A helical minibinder against a SirB1 domain protein

The surface covered by the binder was a largely nonpolar stretch of helices and adjoining loops, where leucines and isoleucines stood beside small glycines and alanines. It belonged to the Protein SirB1 N-terminal domain-containing protein of the Klebsiella/Raoultella group.

Target sequence, possibly one domain of the protein: MRSLADFEFNKAPLCDGMVLISELIRDDFPTGYVQDELERLLSLAQEEIATSWDQERQLERLLELFYHEWGFRDSHGVYRLSDALWIDKVLINRQGSAASLGAIVLWIAQRMSLRWCR

Starting minibinder, 94 residues: MSKKKKKKMDKLLKELQKRADKLLKKDDKDPPSKDDKIEFVDAAAKLFEDLEGELDFEERQEVLQPILKILIKTLKEVEKKKKKKKKKKKKKKN

In silico complex, binder last:
Amino acid sequence: MRSLADFEFNKAPLCDGMVLISELIRDDFPTGYVQDELERLLSLAQEEIATSWDQERQLERLLELFYHEWGFRDSHGVYRLSDALWIDKVLINRQGSAASLGAIVLWIAQRMSLRWCR
Amino acid sequence: MSKKKKKKMDKLLKELQKRADKLLKKDDKDPPSKDDKIEFVDAAAKLFEDLEGELDFEERQEVLQPILKILIKTLKEVEKKKKKKKKKKKKKKN
């Protein structure tokens, strides 16, 4: 059981935690697909966002890409037990909860070395 | 995070821990099902949604971290109890 033994609560991205929860509950969780899709989204963001921009501008553009151009949306109160929190389904359907959507965008932001600053 | 927001987070975490304890108290004849685990995770998501509108992005991360900790710890413990019972059953057969 690879994932649970390796998870460090205070050091791991939230997305990794949600993937681990999904693997605990589901037998055939597509971890490879999730990793590949997250890397693809990261690549798209890196093509659109210049590292020379200040952090706030980079983050603003990432959020615009994520919610507006890539079409990720809150499920708006129609929450199935699994669909809002299972990262693979969120990535496929572009719909999730505040928790799952936040986890995905944060995963990308962290790999771009972005921090929420004022 | 403000003192008011911290109080709301603590209330949320206490409620989630109460649900976790309930899940862990299921006995051998009625162990947690897959649906019970999914409902536990869904309950956490709904509790977070009630608070999230009052939180900025960084504050959401600060709340989600301890939520995930409770979820993972509880689900690990469910599996640990399952393994204990399986081991005990095997020993009795031998």

The binder met the target through its second and third helices. All structures and outcomes here were computed, and no affinity was measured. Each step introduced mutations into the baseline, the best binder design up to that point.

Step 1. V41→I and F48→I changed two second-helix residues that rested on target L85 and A99, respectively. The variant was less likely to bind, by the model, and was dropped. I41 met target I21 and I25, while I48 only grazed L85 and A99. Losing the aromatic ring may have mattered, though neither mutation was tested alone.

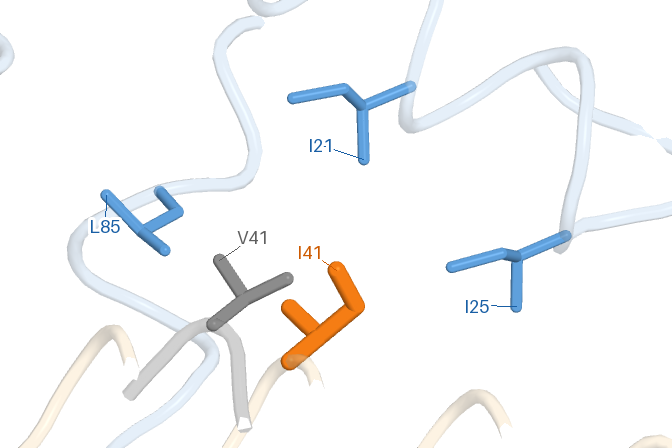
V41→I is shown with the old side chain in gray, the new in orange, and target I21, I25 and L85 in blue. Only one of the repeated predictions is pictured each time, with dashes for its possible hydrogen bonds; a bond that most other predictions lack is treated as absent in the text.

Step 2. K37→Y, F57→D and K76→V replaced lysines lying against target I25 and L4, and a phenylalanine covering target G102, L106 and W116. The model judged binding less likely, so the baseline stayed. In a shifted pose, Y37 met target L24, D57 met G77, and V76 met L4 and F7. Binder L64, L68 and L71 lost nonpolar contacts, which probably outweighed the polar bonds gained elsewhere.

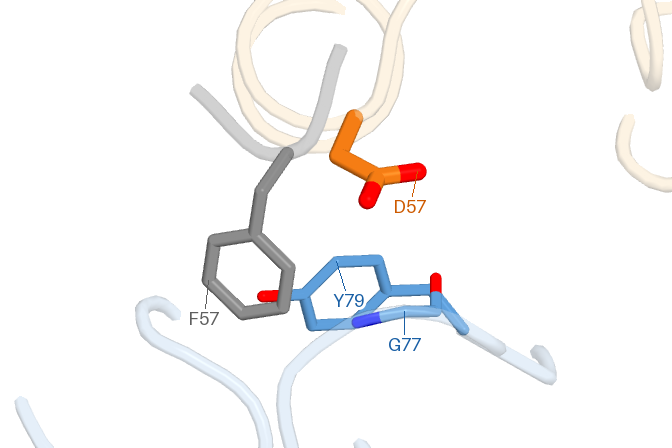
F57→D appears near target G77 and Y79, with the old binder laid onto the new pose.

Step 3. I38→L, E49→I and E52→L altered the second helix, where I38 lay on target I25, E49 grazed Y79, and E52 sat near the like charge of D74. Predicted binding became far less likely, and the mutations were discarded. No reliable pose emerged, so contacts could not explain the loss.

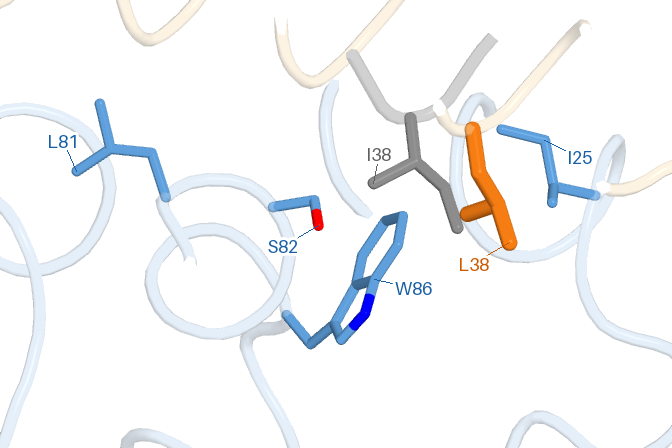
I38→L is drawn with target I25, L81, S82 and W86.

Step 4. S33→T changed a loop residue with no steady target contact, and Q61→M a third-helix residue touching target L106. By the model this design was more likely to bind, and it became the baseline. M61 kept target L106 and added L14 and G102. A flexible nonpolar chain plausibly suited the space beside a glycine flanked by leucines, although a contribution from T33 could not be excluded.

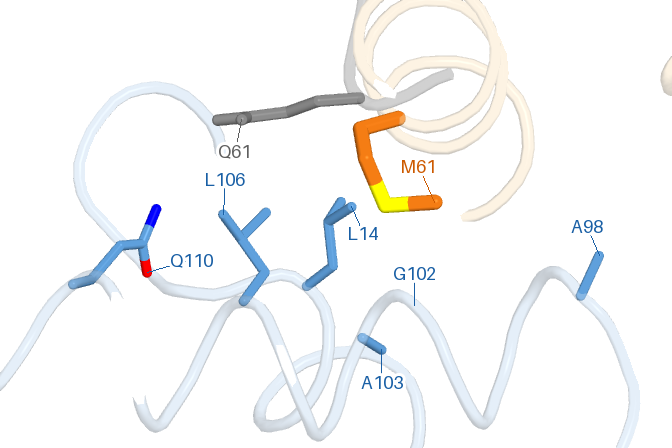
Q61→M is shown among target residues including L14, G102 and L106.

Step 5. R60→Q and L64→Y replaced an arginine that brushed target A98 and a leucine seated against L14, M18 and A99. The pair left the binder less likely to bind in the model and was not kept. Both new residues retained the old partners, so the contacts offered no explanation. Tyrosine may have been too bulky or polar there.

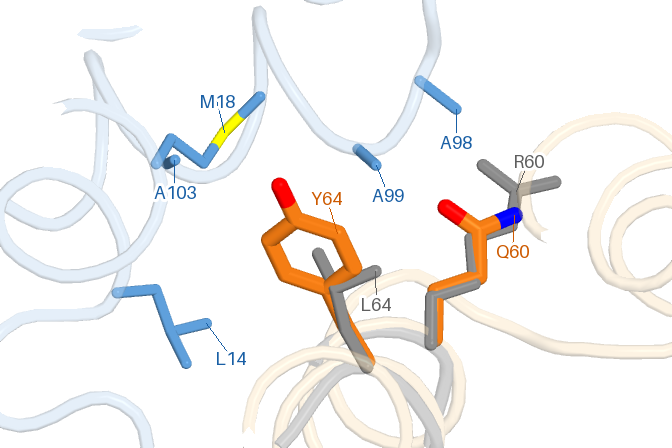
L64→Y and R60→Q appear with target L14, M18, A98, A99 and A103.

Step 6. A45→M, F48→Y and E58→D changed residues touching target L85, A99 and W116, respectively. The result was far more likely to bind, by the model, and all three entered the baseline. M45 reached target Y79, L81, A84 and L85, while binder D42 gained packing and hydrogen bonds with Y79. Y48 only brushed target A99, as D58 did R118, and binder F57 left target V105. Methionine probably filled space that alanine had left empty, but its effect was not isolated.

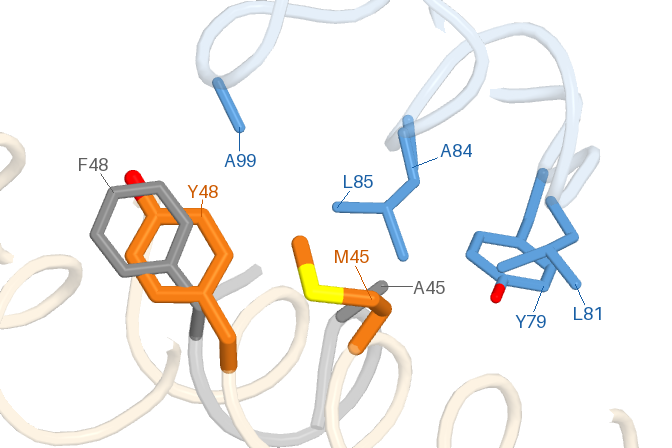
A45→M and F48→Y are drawn beside target Y79, L81, A84, L85 and A99.

Step 7. K26→R, in a loop without steady target contact, accompanied L64→Y, where leucine rested on target L14 and A99. The model rated this variant far less likely to bind, and the baseline held. Y64 added target M18, but binder V41 lost target I25, and binder D42 and M45 lost some of their hold on Y79. The larger ring may have disturbed the seating of the neighboring helix.

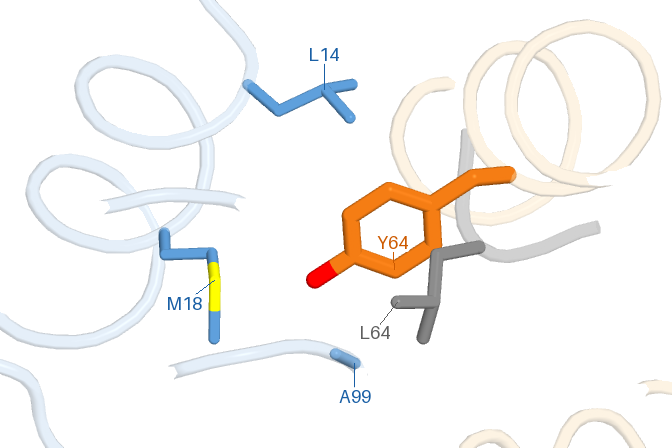
L64→Y is shown against target L14, M18 and A99.

Step 8. D28→G and D35→E replaced loop and second-helix aspartates, neither in steady contact with the target. Binding was predicted to be less likely, and both were dropped. The new residues also lacked steady contacts, yet binder D42 traded its bonds with target Y79 for packing on L81. An indirect effect, perhaps a loop loosened by glycine, was possible.

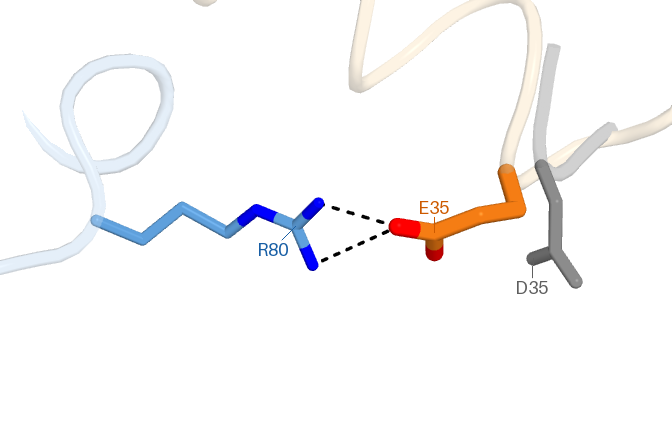
D35→E appears near target R80.

Step 9. E39→Q, E59→D and I70→V changed three helical residues that had no lasting target partner. The modelled likelihood of binding stayed about the same, and the baseline was retained. The replacements gained no partners either, which probably explained why they were tolerated.

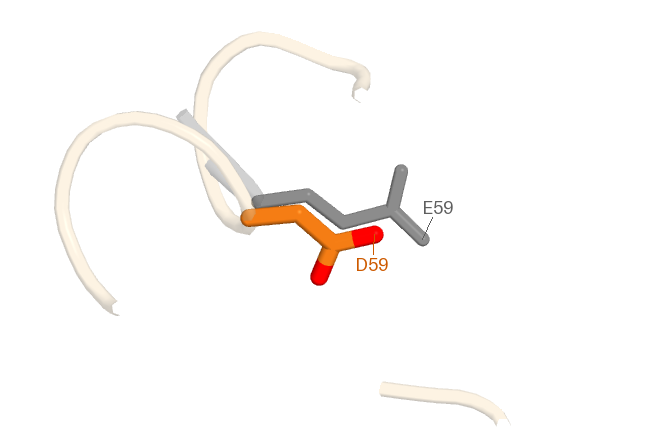
E59→D is shown with no target residue close enough to draw.

Step 10. K34→Q, L64→Y and K86→A came together. K34 had skimmed target I25, L64 had lain on L14 and A99, and K86 had no steady contact. This design was far less likely to bind, by the model, and was set aside. Q34 hydrogen-bonded to the backbone of target I25, and binder D42 moved from target Y79 to R80 and S82. Y64 touched target M18 and A99 but lost L14. Its recurrence in unfavorable variants made tyrosine the main suspect.

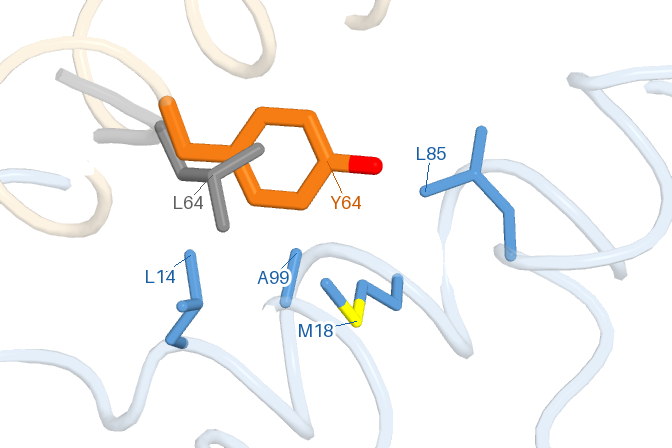
L64→Y is drawn with target L14, M18, L85 and A99.

Step 11. K34→I and D58→Q changed residues lightly touching target I25 and R118, while I72→N replaced one nestled against G17, L20 and I21. The model found binding far less likely, and none was kept. I34 settled on target I25, Q58 grazed S3 and W116, and N72 only skimmed its patch. Binder D42 exchanged target Y79 for S82. A polar amide facing nonpolar side chains was the likeliest cost.

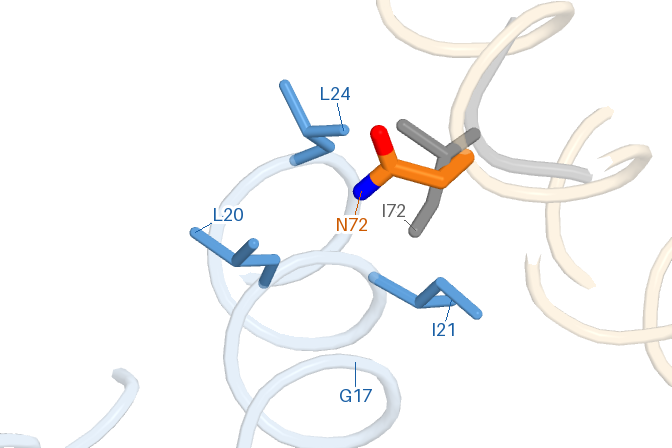
I72→N appears beside target G17, L20, I21 and L24.

Step 12. R60→E reversed a charge at the edge of target A98, and L75→W enlarged a residue resting on L24 and I25. Far less likely to bind in the model, the variant was discarded. It had no dependable pose, so crowding by tryptophan remained a conjecture.

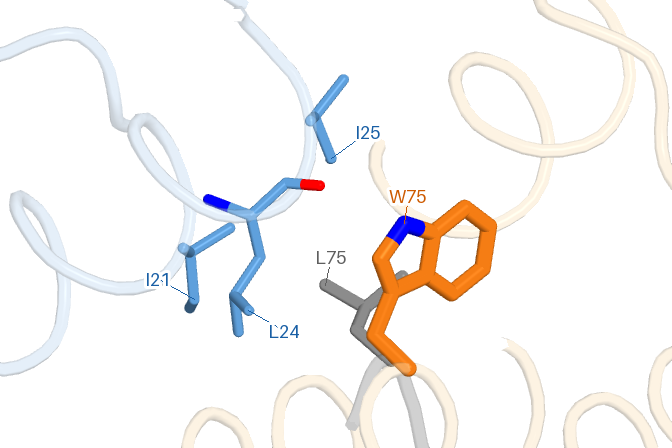
L75→W is shown with target I21, L24 and I25, the variant laid onto the earlier design's pose.

Step 13. L71→Y and L75→Y replaced leucines lying on target I21 and on L24 and I25, respectively. By the model, binding was far less likely, and the leucines stayed. Both tyrosines kept those partners and Y75 added I21, but binder V41 lost target I25 and binder D42 shifted its hydrogen bonds from target Y79 to S82. Bulkier rings may have kept the two helices from seating well together.

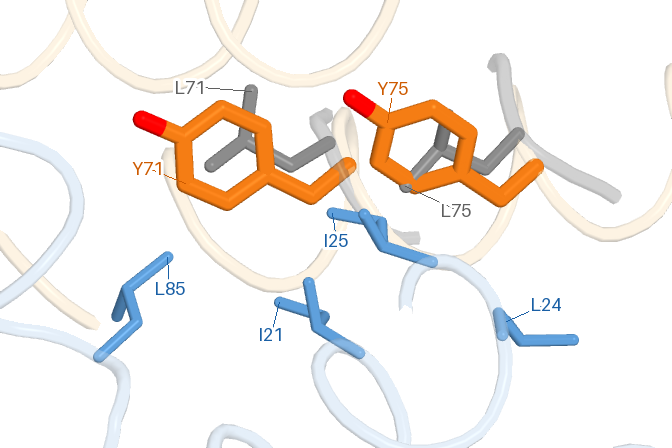
L75→Y and L71→Y are drawn with target I21, L24, I25 and L85.

Step 14. I38→R, D42→L and E52→K changed residues that touched target I25, hydrogen-bonded to Y79 and lay against A98, respectively. The combination was predicted to be far less likely to bind and was dropped. R38 met target I25 and L81, L42 met R80 and L81, and K52 formed a salt bridge with D74. Binder M45, K46 and E49 all left target Y79. The new ion pair apparently could not offset the lost hydrogen bonds and a charge placed on nonpolar surface.

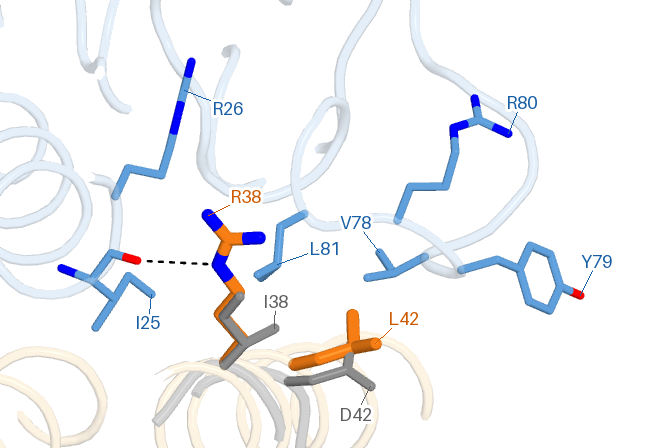
D42→L and I38→R appear among target residues including I25, Y79, R80 and L81.

Step 15. F57→H, D58→S and L64→M altered the third helix, where F57 lay on target G102, D58 brushed R118, and L64 covered L14 and A99. The model made this variant less likely to bind, leaving the baseline in place. H57 and S58 had no steady contacts, and M64 kept only target L14. Thinner nonpolar packing was the probable cause.

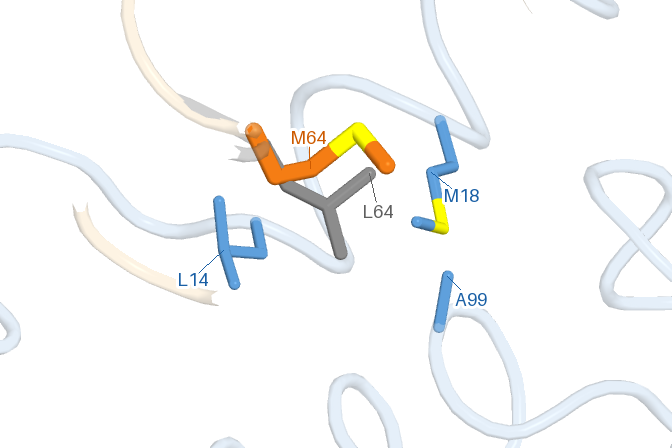
L64→M is shown beside target L14, M18 and A99.

Step 16. K34→E, V41→F and K46→Q replaced residues that skimmed target I25, rested on I21 and I25, and leaned on Y79, respectively. The design was about as likely to bind as the baseline, by the model, and was not adopted. F41 added target S82, L85 and W86, Q46 met L81, and E34 approached the like charge of D27. Binder D42 left target Y79 for the backbone of S82. Gains and losses may have cancelled.

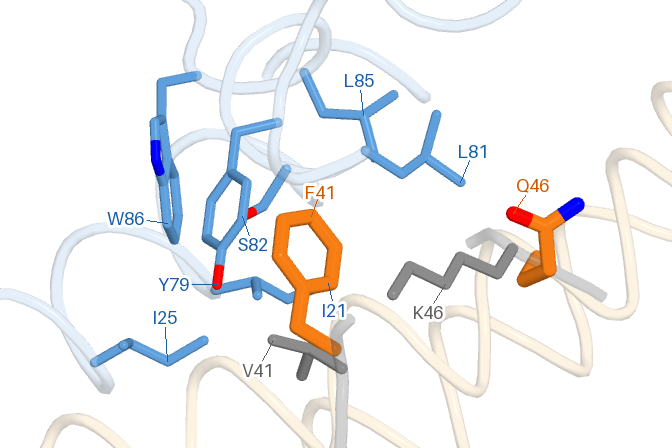
V41→F and K46→Q are drawn with target I21, I25, Y79, L81, S82, L85 and W86.

Step 17. L68→E and L75→T replaced one leucine spanning target L14, M18 and I21 and another on L24 and I25. The predicted likelihood of binding fell steeply, and neither was kept. No trustworthy pose was found. Burying a carboxylate against nonpolar residues would be costly, and threonine probably covered less surface.

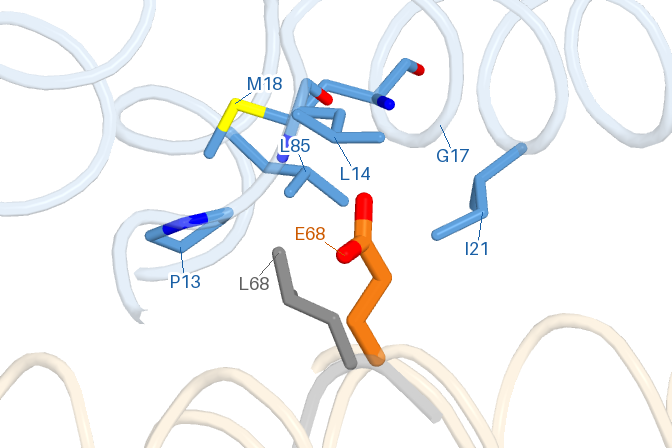
L68→E appears among target residues including L14, G17, M18 and I21.

Step 18. D35→E and E39→Q changed second-helix residues without steady target contacts. The model saw little change in the likelihood of binding, and the baseline remained. Neither new residue engaged the target, although binder F57 and M61 slipped off target G102. Tolerance of E35 here suggested that G28 had been the liability in step 8.

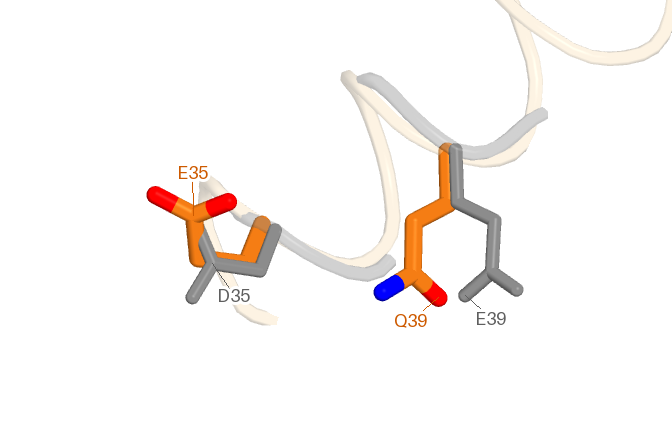
D35→E and E39→Q are shown with no target residue near enough to draw.

Step 19. K46→E and K83→E reversed two charges, the first lying against target Y79 and the second lacking steady contact. This variant was less likely to bind, by the model, and was dropped. E46 met target L81, binder D42 moved its hydrogen bonds from target Y79 to the backbone of L81 and S82, and binder V41 lost target I25. Since glutamine at 46 had been tolerated alongside other mutations, the added negative charge may have been responsible.

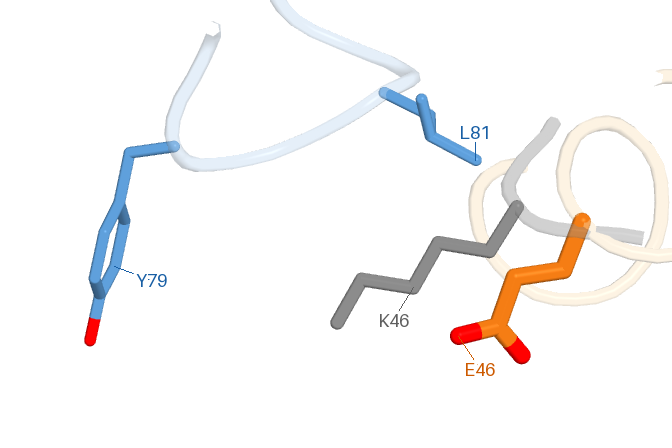
K46→E is drawn beside target Y79 and L81.

The best design came from step 6 and carried S33→T, A45→M, F48→Y, E58→D and Q61→M. By the model it was far more likely to bind than the starting design, and its interface was predicted with confidence.

Final sequence: MSKKKKKKMDKLLKELQKRADKLLKKDDKDPPTKDDKIEFVDAAMKLYEDLEGELDFDERMEVLQPILKILIKTLKEVEKKKKKKKKKKKKKKN

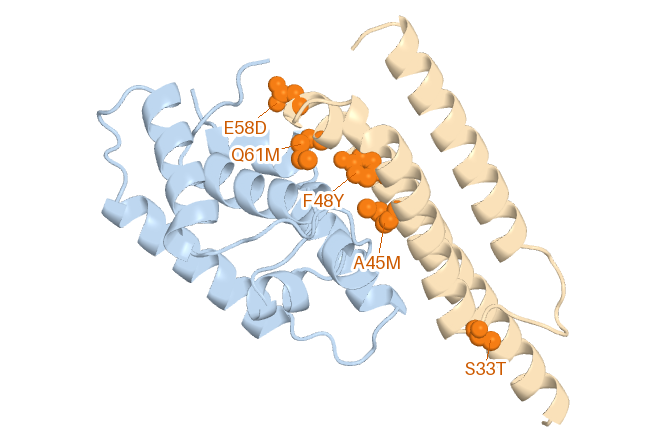
The whole final complex is shown with the target in pale blue, the binder in pale orange, and side chains that differ from the start as orange spheres.

The predictions favored an aliphatic face on the binder's third helix, with L64, L68, L71, I72 and L75 covering the target helix from L14 to I25, joined by I38 and V41 of the binder's second helix. Both improvements included a methionine that widened nonpolar contact: M61 against target L14, G102 and L106, and M45 against Y79, L81, A84 and L85. The preferred design also kept aromatic rings at binder positions 48 and 57, and surrounded target Y79 with binder K46, E49 and a hydrogen-bonding D42, although one variant gave up those bonds at no net cost.

The predictions disfavored variants with large aromatics at binder positions 64, 71 or 75, polar or charged residues at 38, 57, 68, 72 or 75, or glutamate at 46, though each was tested only in combination. Position 41 appeared to have room for phenylalanine, and conservative changes in the helices away from the interface were tolerated. New salt bridges did not rescue designs that had lost nonpolar packing.